# Substitutions in a minibinder against Stage III sporulation protein AH

The target is Stage III sporulation protein AH from Paenibacillus.

Target sequence: MYTILQEPAGNTYCTLIHLALEVCDTFILVKRDQMELEPEGLELLERLQPYFIETKKDDGWPGTRLLGHYADIHYFSSSPAAADILLAYTHSLYSWVQPRLPDDLCFLKGGQPWLVNTAHEHMGSLHTEEEEELVRLEKSGLLIRDLTLSGWSW

Starting binder: QLELLYQHLIEEGEKFDDEIGRDFIAKLNELYEEAMRERREGLYREANVRFLREAVEAFEEFERRRRAR

Predicted structure:
């Protein structure tokens, strides 16, 4: 697990979205029941309909658990063709927050979180061990750290 | 996510029963208390950003001291 140290933005965000769509099979967007979604966010969800898989009503998603409230968790097929849509509405990862946009764009690979985005708290993490993915992301300017002490203990 | 990061880092410090581990845990507790106070005052984003930055700095010092032994 790699903790994201600084919000991915601009070229870094663009690289992250392209890579995520390339290597993952699913992404999610969340609409919390307590808050409306502005017309721009509704337009985005309409444009994503060709990739739509299902919606689950739940009180939790990767990195988040609601207390006493629910959300619609929308699941989409991760396709490189969706990149233009995900890049058209924002240039930074933690901008995925209601009311303007759906909450917490996350990516899944094989049913497991690959990118956990808690945008509404300005925190995120990557759950990949693929060196090529990490190198490409770090080269784009992504600041990440494995905050686990290496196995060189005394 | 902030609480989970805090718990994870405490567990890393607890792997060692020595001054280095105790100093790290003491620093984390200080940072967490400050972050919780700031969140109660309504400064959620600021508290999370500051906690992350300062916790990373503390972890880097902890790691440096471990490697120097």
């Amino acid at each position: 697990m790699y903790t994201i140290l600084q919000e991915p933005a601009g070229n870094t965000y663009c690289t992250l979205i392209h890579l995520a769509l390339e290597v993952c099979d699913t992404f999610i967007l969340v609409k919390r029941d307590q808050m409306e979604l502005e017309p721009e966010g509704l337009e985005l969800l309409e444009r994503l309909q060709p990739y739509f898989i299902e919606t689950k009503k739940d009180d939790g998603w990767p990195g988040t658990r609601l207390l006493g409230h629910y959300a619609d968790i929308h699941y989409f097929s991760s396709s490189p063709a969706a990149a233009d849509i995900l890049l058209a509405y924002t240039h930074s990862l933690y901008s995925w927050v209601q009311p303007r946009l759906p909450d917490d764009l996350c990516f899944l690979k094989g049913g497991q979180p690959w990118l956990v985005n808690t945008a509404h708290e300005h925190m995120g993490s990557l759950h990949t061990e693929e060196e090529e993915e990490l190198v490409r992301l770090e080269k784009s300017g992504l600041l990440i750290r494995d905050l686990t002490l290496s196995g060189w203990s005394w | 996510q902030l609480e989970l990061l805090y718990q994870h880092l405490i567990e890393e410090g607890e792997k060692f029963d020595d001054e280095i581990g105790r100093d790290f845990i003491a620093k984390l507790n200080e940072l967490y208390e400050e972050a919780m106070r700031e969140r109660r005052e309504g400064l959620y984003r600021e508290a999370n950003v500051r906690f992350l930055r300062e916790a990373v700095e503390a972890f880097e010092e902890f790691e440096r001291r471990r490697r120097a032994r």

Every structure and outcome described here is a computational prediction rather than a measurement.

## The third helix and its partners in the first

The first mutant is R45N+L52Y, both in the binder's third helix. R45 lies against target H122 and hydrogen-bonds to it, while L52 touches target L5. Predicted binding is far weaker, and the starting design remains the running best. The mutant cannot be placed reliably on the target, so there are no new contacts to read. Tyrosine may be too bulky here, but either substitution could be responsible.

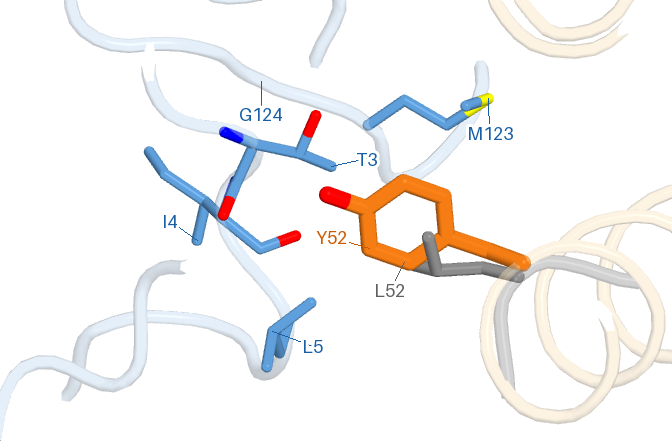
L52Y overlaid on the earlier pose near target T3, I4, L5 and M123, with the old side chain gray, the new one orange and target residues blue. Throughout, dashed lines are the polar contacts of just the one model drawn; the text counts only contacts that most of the models share.

In E12A+N48S, the binder's E12 starts out against target T148, bonded to the backbone of L149, and its N48 bonds to the backbone of target E121 and touches M123. Predicted binding is essentially unchanged, and the pair is not kept. S48 preserves the backbone bond, whereas A12 merely touches target L149. Other contacts shift, with binder E63 and R66 reaching target W152, so gains and losses may cancel.

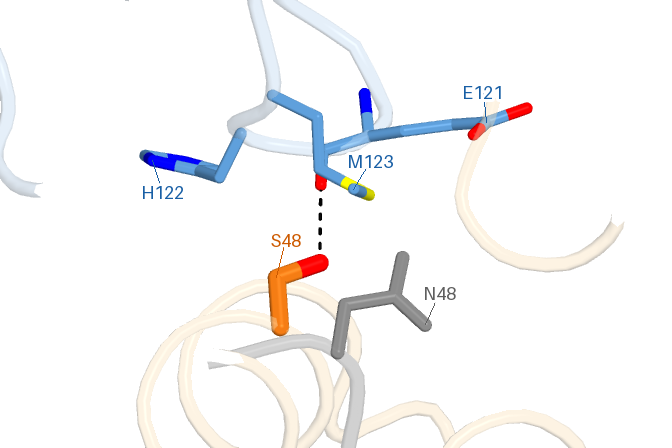
N48S beside target E121, H122 and M123.

L5K+L52F replaces two binder leucines: L5, which rests on target M123, and L52, which meets the target's own L5. The mutant scores far below the running best and is dropped. No dependable pose emerges. A lysine in a nonpolar contact and a large ring at position 52 are both plausible liabilities.

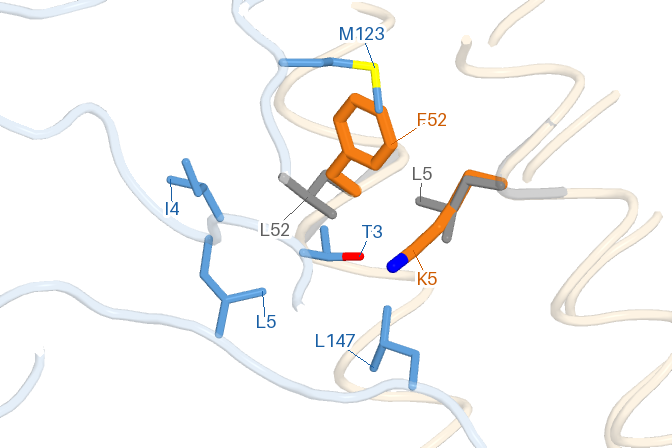
L5K+L52F overlaid on the earlier pose, with target T3, I4, L5, M123 and L147.

## The binder's N-terminus and first helix

Q1M changes a glutamine that hydrogen-bonds to target T118 and lies against T118 and M123. This is predicted to boost binding, and the mutant becomes the running best. Methionine gives up the side-chain bond but spreads across target V116, T118, M123 and G124, keeping its backbone bond to E121. Binder L2 adds a backbone bond to that same glutamate. Covering this strand surface with a flexible nonpolar chain seems to be worth more than the polar contact.

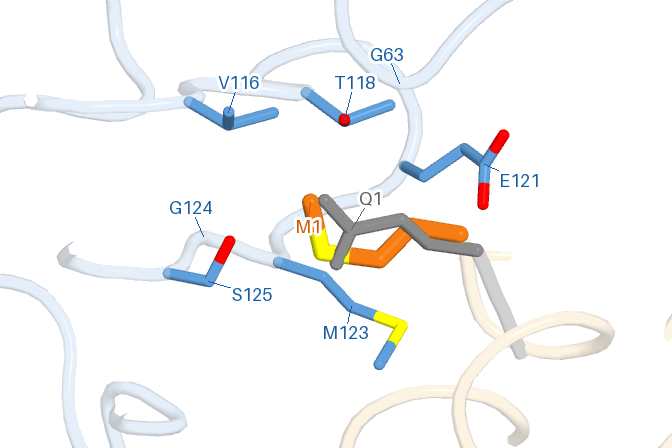
Q1M among target V116, T118, E121, M123 and G124.

Further along the binder comes H8L+L9E. H8 hydrogen-bonds to target T148 and the backbone of L147, and L9 leans on target L147. The result is a much poorer predicted binder with no convincing placement, so both original residues stay. Leucine cannot make the histidine's bonds, and glutamate brings charge to a hydrophobic contact; either could account for the loss.

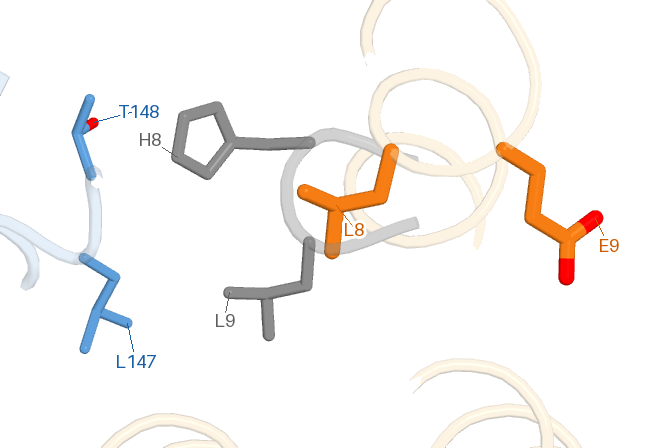
H8L+L9E overlaid on the earlier pose beside target L147 and T148.

## Around target H122 and the stretch from R145 to L149

R45V, on its own, replaces the binder arginine that contacts and hydrogen-bonds to target H122. It is predicted to diminish binding sharply and is not kept. The pose is too uncertain to interpret. In this background, with leucine at position 52, the binder may depend on the arginine to hold its position.

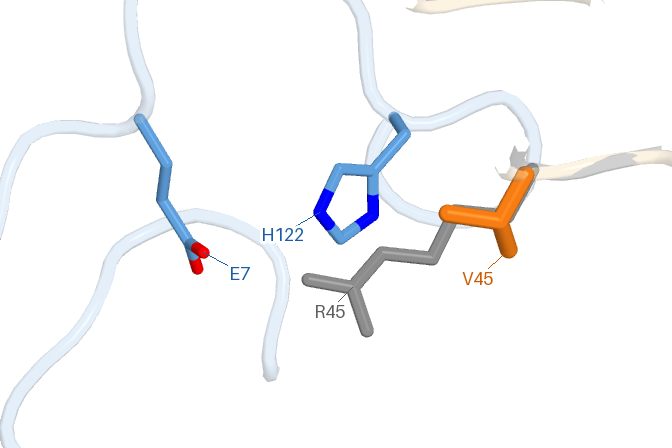
R45V overlaid on the earlier pose near target E7 and H122.

N48S+E60D shortens two side chains on the third helix. N48 bonds to the backbone of target E121, and E60 forms a salt bridge with target R145. Predicted binding is much stronger, and both substitutions are carried forward. The two polar interactions survive, and S48 also touches target M123. Shorter side chains may make the same links with less loss of freedom, but the contacts hardly explain so large a gain, and neither substitution can claim it alone.

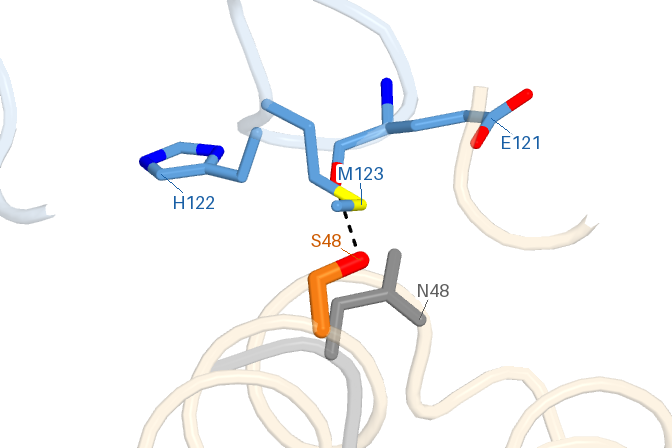
N48S with target E121, H122 and M123.

E12A+R39M removes two charges from the binder. E12 still meets target T148 and the backbone of L149, while R39, on the second helix, now forms a salt bridge with target E121. The pair is predicted to be severely damaging, and the running best stands. A12 only touches target L149, M39 finds no lasting partner, and binder H8 and L9 lose contacts with target T148 and L147, respectively. Losing polar anchors on both sides of the site is a likely cause, though their shares cannot be separated.

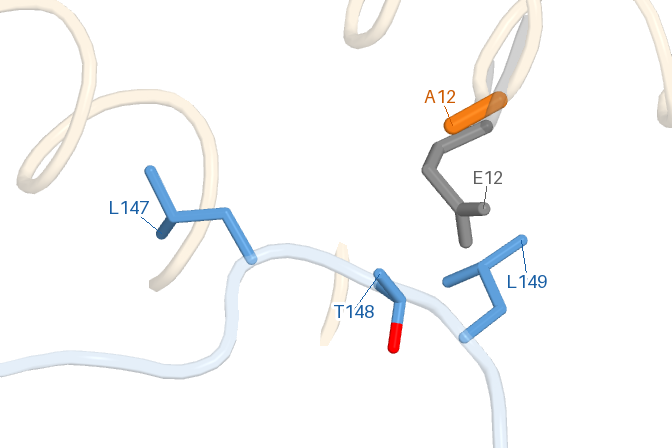
E12A beside target L147, T148 and L149.

Next is F59Y+R66Q. Binder F59 lies across target L147, T148 and L149, and R66 touches target W152. This mutant scores below the running best and is set aside. Both new residues keep those contacts, and Y59 adds a bond to the backbone of target T148, but binder H8 loses its own bond to T148. The hydroxyl may disturb an existing polar arrangement, although the glutamine could also contribute.

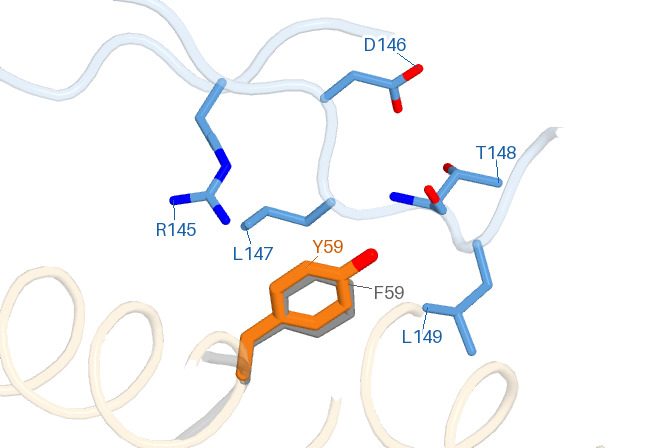
F59Y against target R145, D146, L147, T148 and L149.

## The target's N-terminal strand and the E121 loop

R45V+L52N alters the binder's R45, currently resting on target H122, and its L52, which touches target L5. Together they are predicted to be advantageous, and both enter the running best. V45 still touches H122, while N52 hydrogen-bonds to target T3 and the backbone of I4 and contacts M123. The first helix also changes partners: binder L4 and L5 reach target M1, and binder M1 and L2 release their backbone bonds to target E121.

Since R45V alone was damaging in an earlier background, the asparagine is the likelier source of the gain. Its amide can satisfy polar groups along a strand, which leucine cannot do.

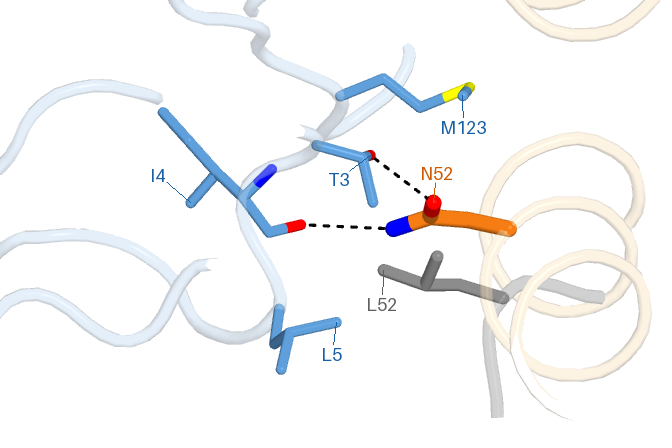
L52N beside target T3, I4, L5 and M123.

S48R replaces the small binder serine that now bonds to target E121 and sits against E121 and M123. Predicted binding is far weaker, so serine stays. The arginine makes a salt bridge with E121, but binder R39 loses its bridge to that residue, and binder L5 leaves target L147. The new charge pair apparently just displaces an existing one, while adding bulk where there may be little room.

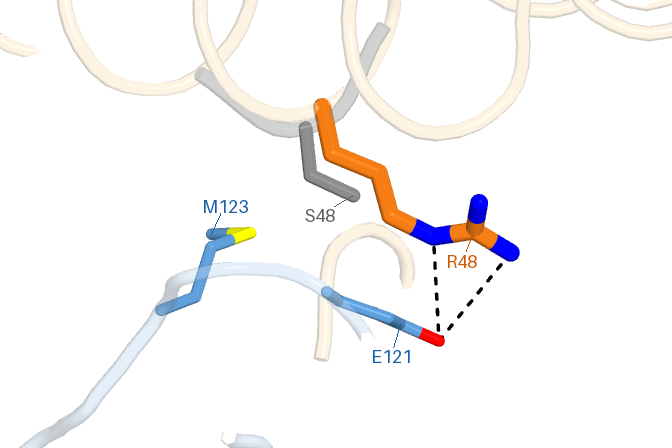
S48R with target E121 and M123.

## The rim of the interface

R66L changes an arginine near the binder's C-terminus that lies against target L149 and W154 without forming a salt bridge. The mutant is a better predicted binder and becomes the running best. L66 touches only L149, and binder F59 and E63 shed contacts with target T148 and L149, respectively. Added contact therefore does not explain the gain; a compact nonpolar side chain may simply suit the target leucine better than a long charged one.

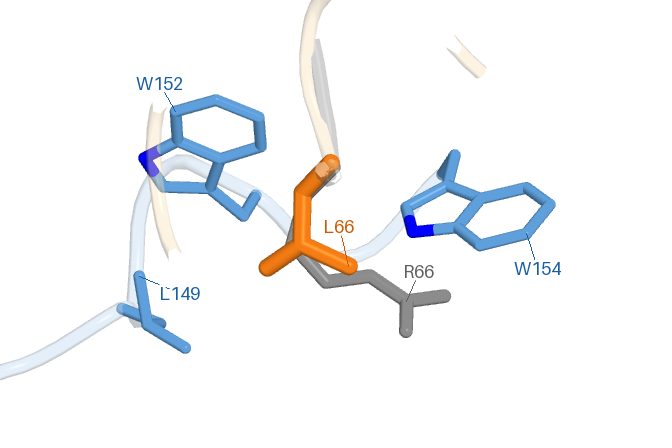
R66L near target L149, W152 and W154.

E12D+E63K changes two binder glutamates. E12 touches target T148 and bonds to the backbone of L149, and E63 pairs with target R145. The combination is predicted to diminish binding greatly and is discarded. D12 touches L149 without the hydrogen bond, K63 only grazes target D146 and L149, and binder H8 again loses its bond to T148. Aspartate is probably too short, and lysine puts a positive charge near R145; both may matter.

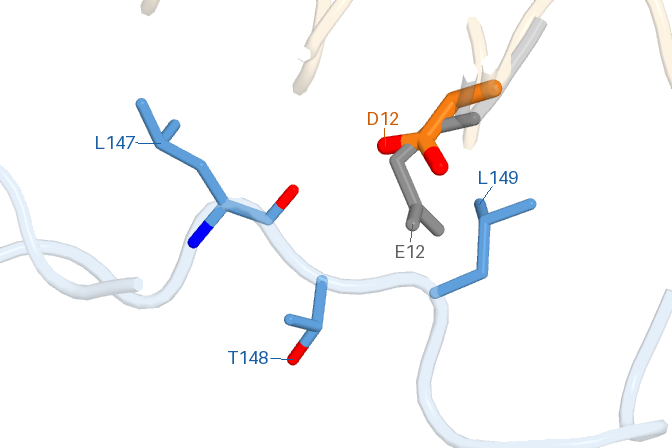
E12D beside target L147, T148 and L149.

L4I swaps a binder leucine that only brushes target M1, V116, S125 and H127 for its isomer. The substitution is predicted to be tolerated, with no real change, and L4 is retained. Isoleucine settles against target M1 and G63, which suggests that these peripheral contacts add little.

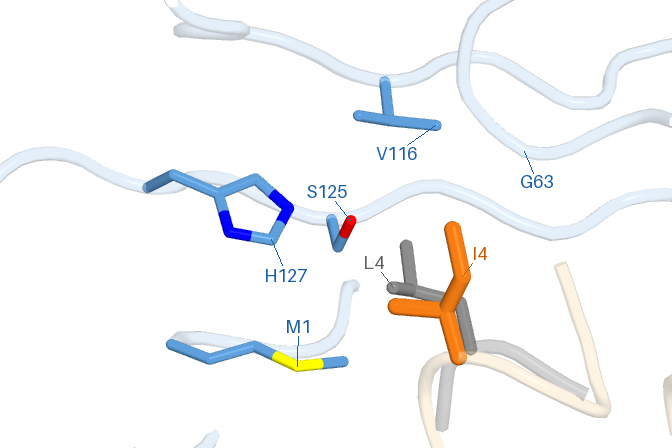
L4I among target M1, G63, V116, S125 and H127.

With E63W, a large aromatic residue replaces the binder glutamate paired with target R145. Predicted binding is weaker, and the glutamate stays. Tryptophan reaches target L149, W152 and S153, but this extra surface apparently fails to repay the lost salt bridge. That reading also fits the earlier mutant carrying E63K.

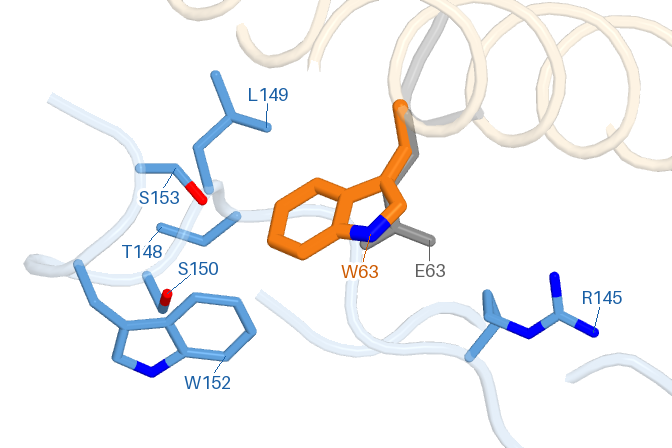
E63W with target R145, L149, W152 and S153.

## The center of the interface

N52L restores the starting leucine where the binder's asparagine bonds to target T3 and the backbone of I4 and touches M123. The mutant scores far below the running best and is not kept. Leucine returns to target L5 and both hydrogen bonds disappear. The binder's N-terminus regains its bonds to target E121, while its L5 and H8 lose packing against target L147. This isolates the importance of N52 in the present background, probably because its bonds fix how the helix sits along the strand.

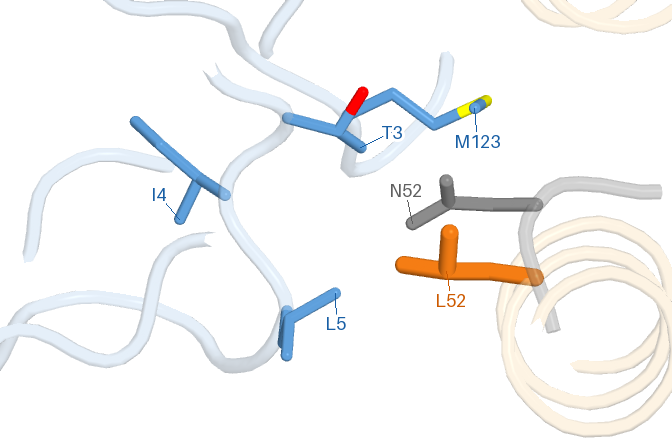
N52L beside target T3, I4, L5 and M123.

One helical turn away, V56L enlarges a binder valine that contacts target L5 and R145. It is predicted to be highly damaging, and valine is retained. L56 meets target T3 and L147 instead, binder N52 loses its bonds to target T3 and I4, and binder L5 comes off L147. The longer side chain likely wedges the helix away from the strand, so even a conservative substitution can undo a neighbor's interactions.

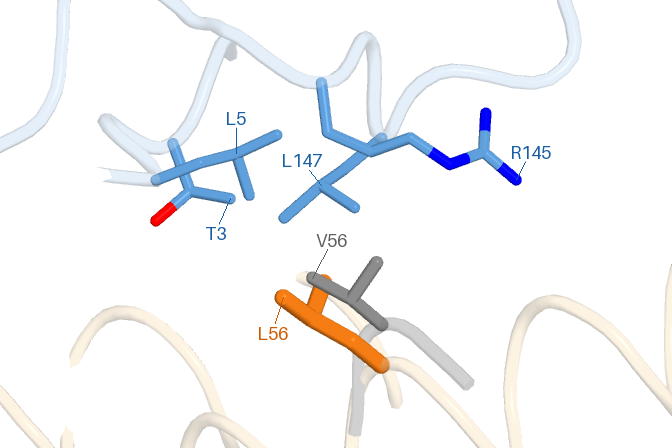
V56L among target T3, L5, R145 and L147.

## The whole interface

The best design overall carries Q1M+R45V+N48S+L52N+E60D+R66L. Its predicted binding is far stronger than that of the start, and its interface is modelled with confidence.

Final binder: MLELLYQHLIEEGEKFDDEIGRDFIAKLNELYEEAMRERREGLYVEASVRFNREAVEAFDEFERRLRAR

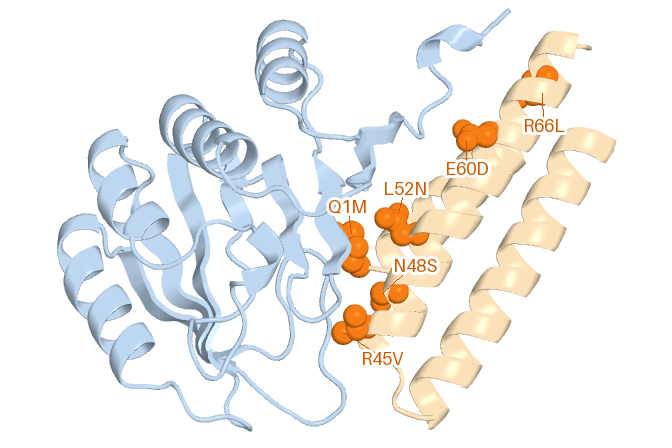
The final complex, with the target pale blue, the binder pale orange and the side chains that differ from the start as orange spheres.

At the center of this site, the predictions favor an asparagine at binder position 52, bonded to target T3 and the backbone of I4. They favor small neighbors on either side, serine at 48 and valine at 56. Valine at 45, against target H122, is accepted alongside N52 but fares badly in both backgrounds with L52.

Around that center, the preferred design covers nonpolar surface. Its methionine at position 1 lies over target V116, T118 and M123, its L5, L9 and F59 gather around target L147, and its F16, F62 and L66 surround target L149. Of these, only positions 1 and 66 are tested by single substitutions.

The favored polar anchors are binder H8 and E12 on the target's L147–L149 loop, R39 opposite target E121, and acidic residues at 60 and 63 opposite target R145. Except at position 63, their support comes mainly from paired substitutions and modelled contacts.

The predictions argue against extra bulk at 48 or 56, a return to a hydrophobic residue at 52, and loss of the acid at 63. More tentatively, they disfavor charges at 5 or 9 and a shorter side chain at 12. A new hydrogen bond or salt bridge is unlikely to improve predicted binding if it costs one the binder already makes.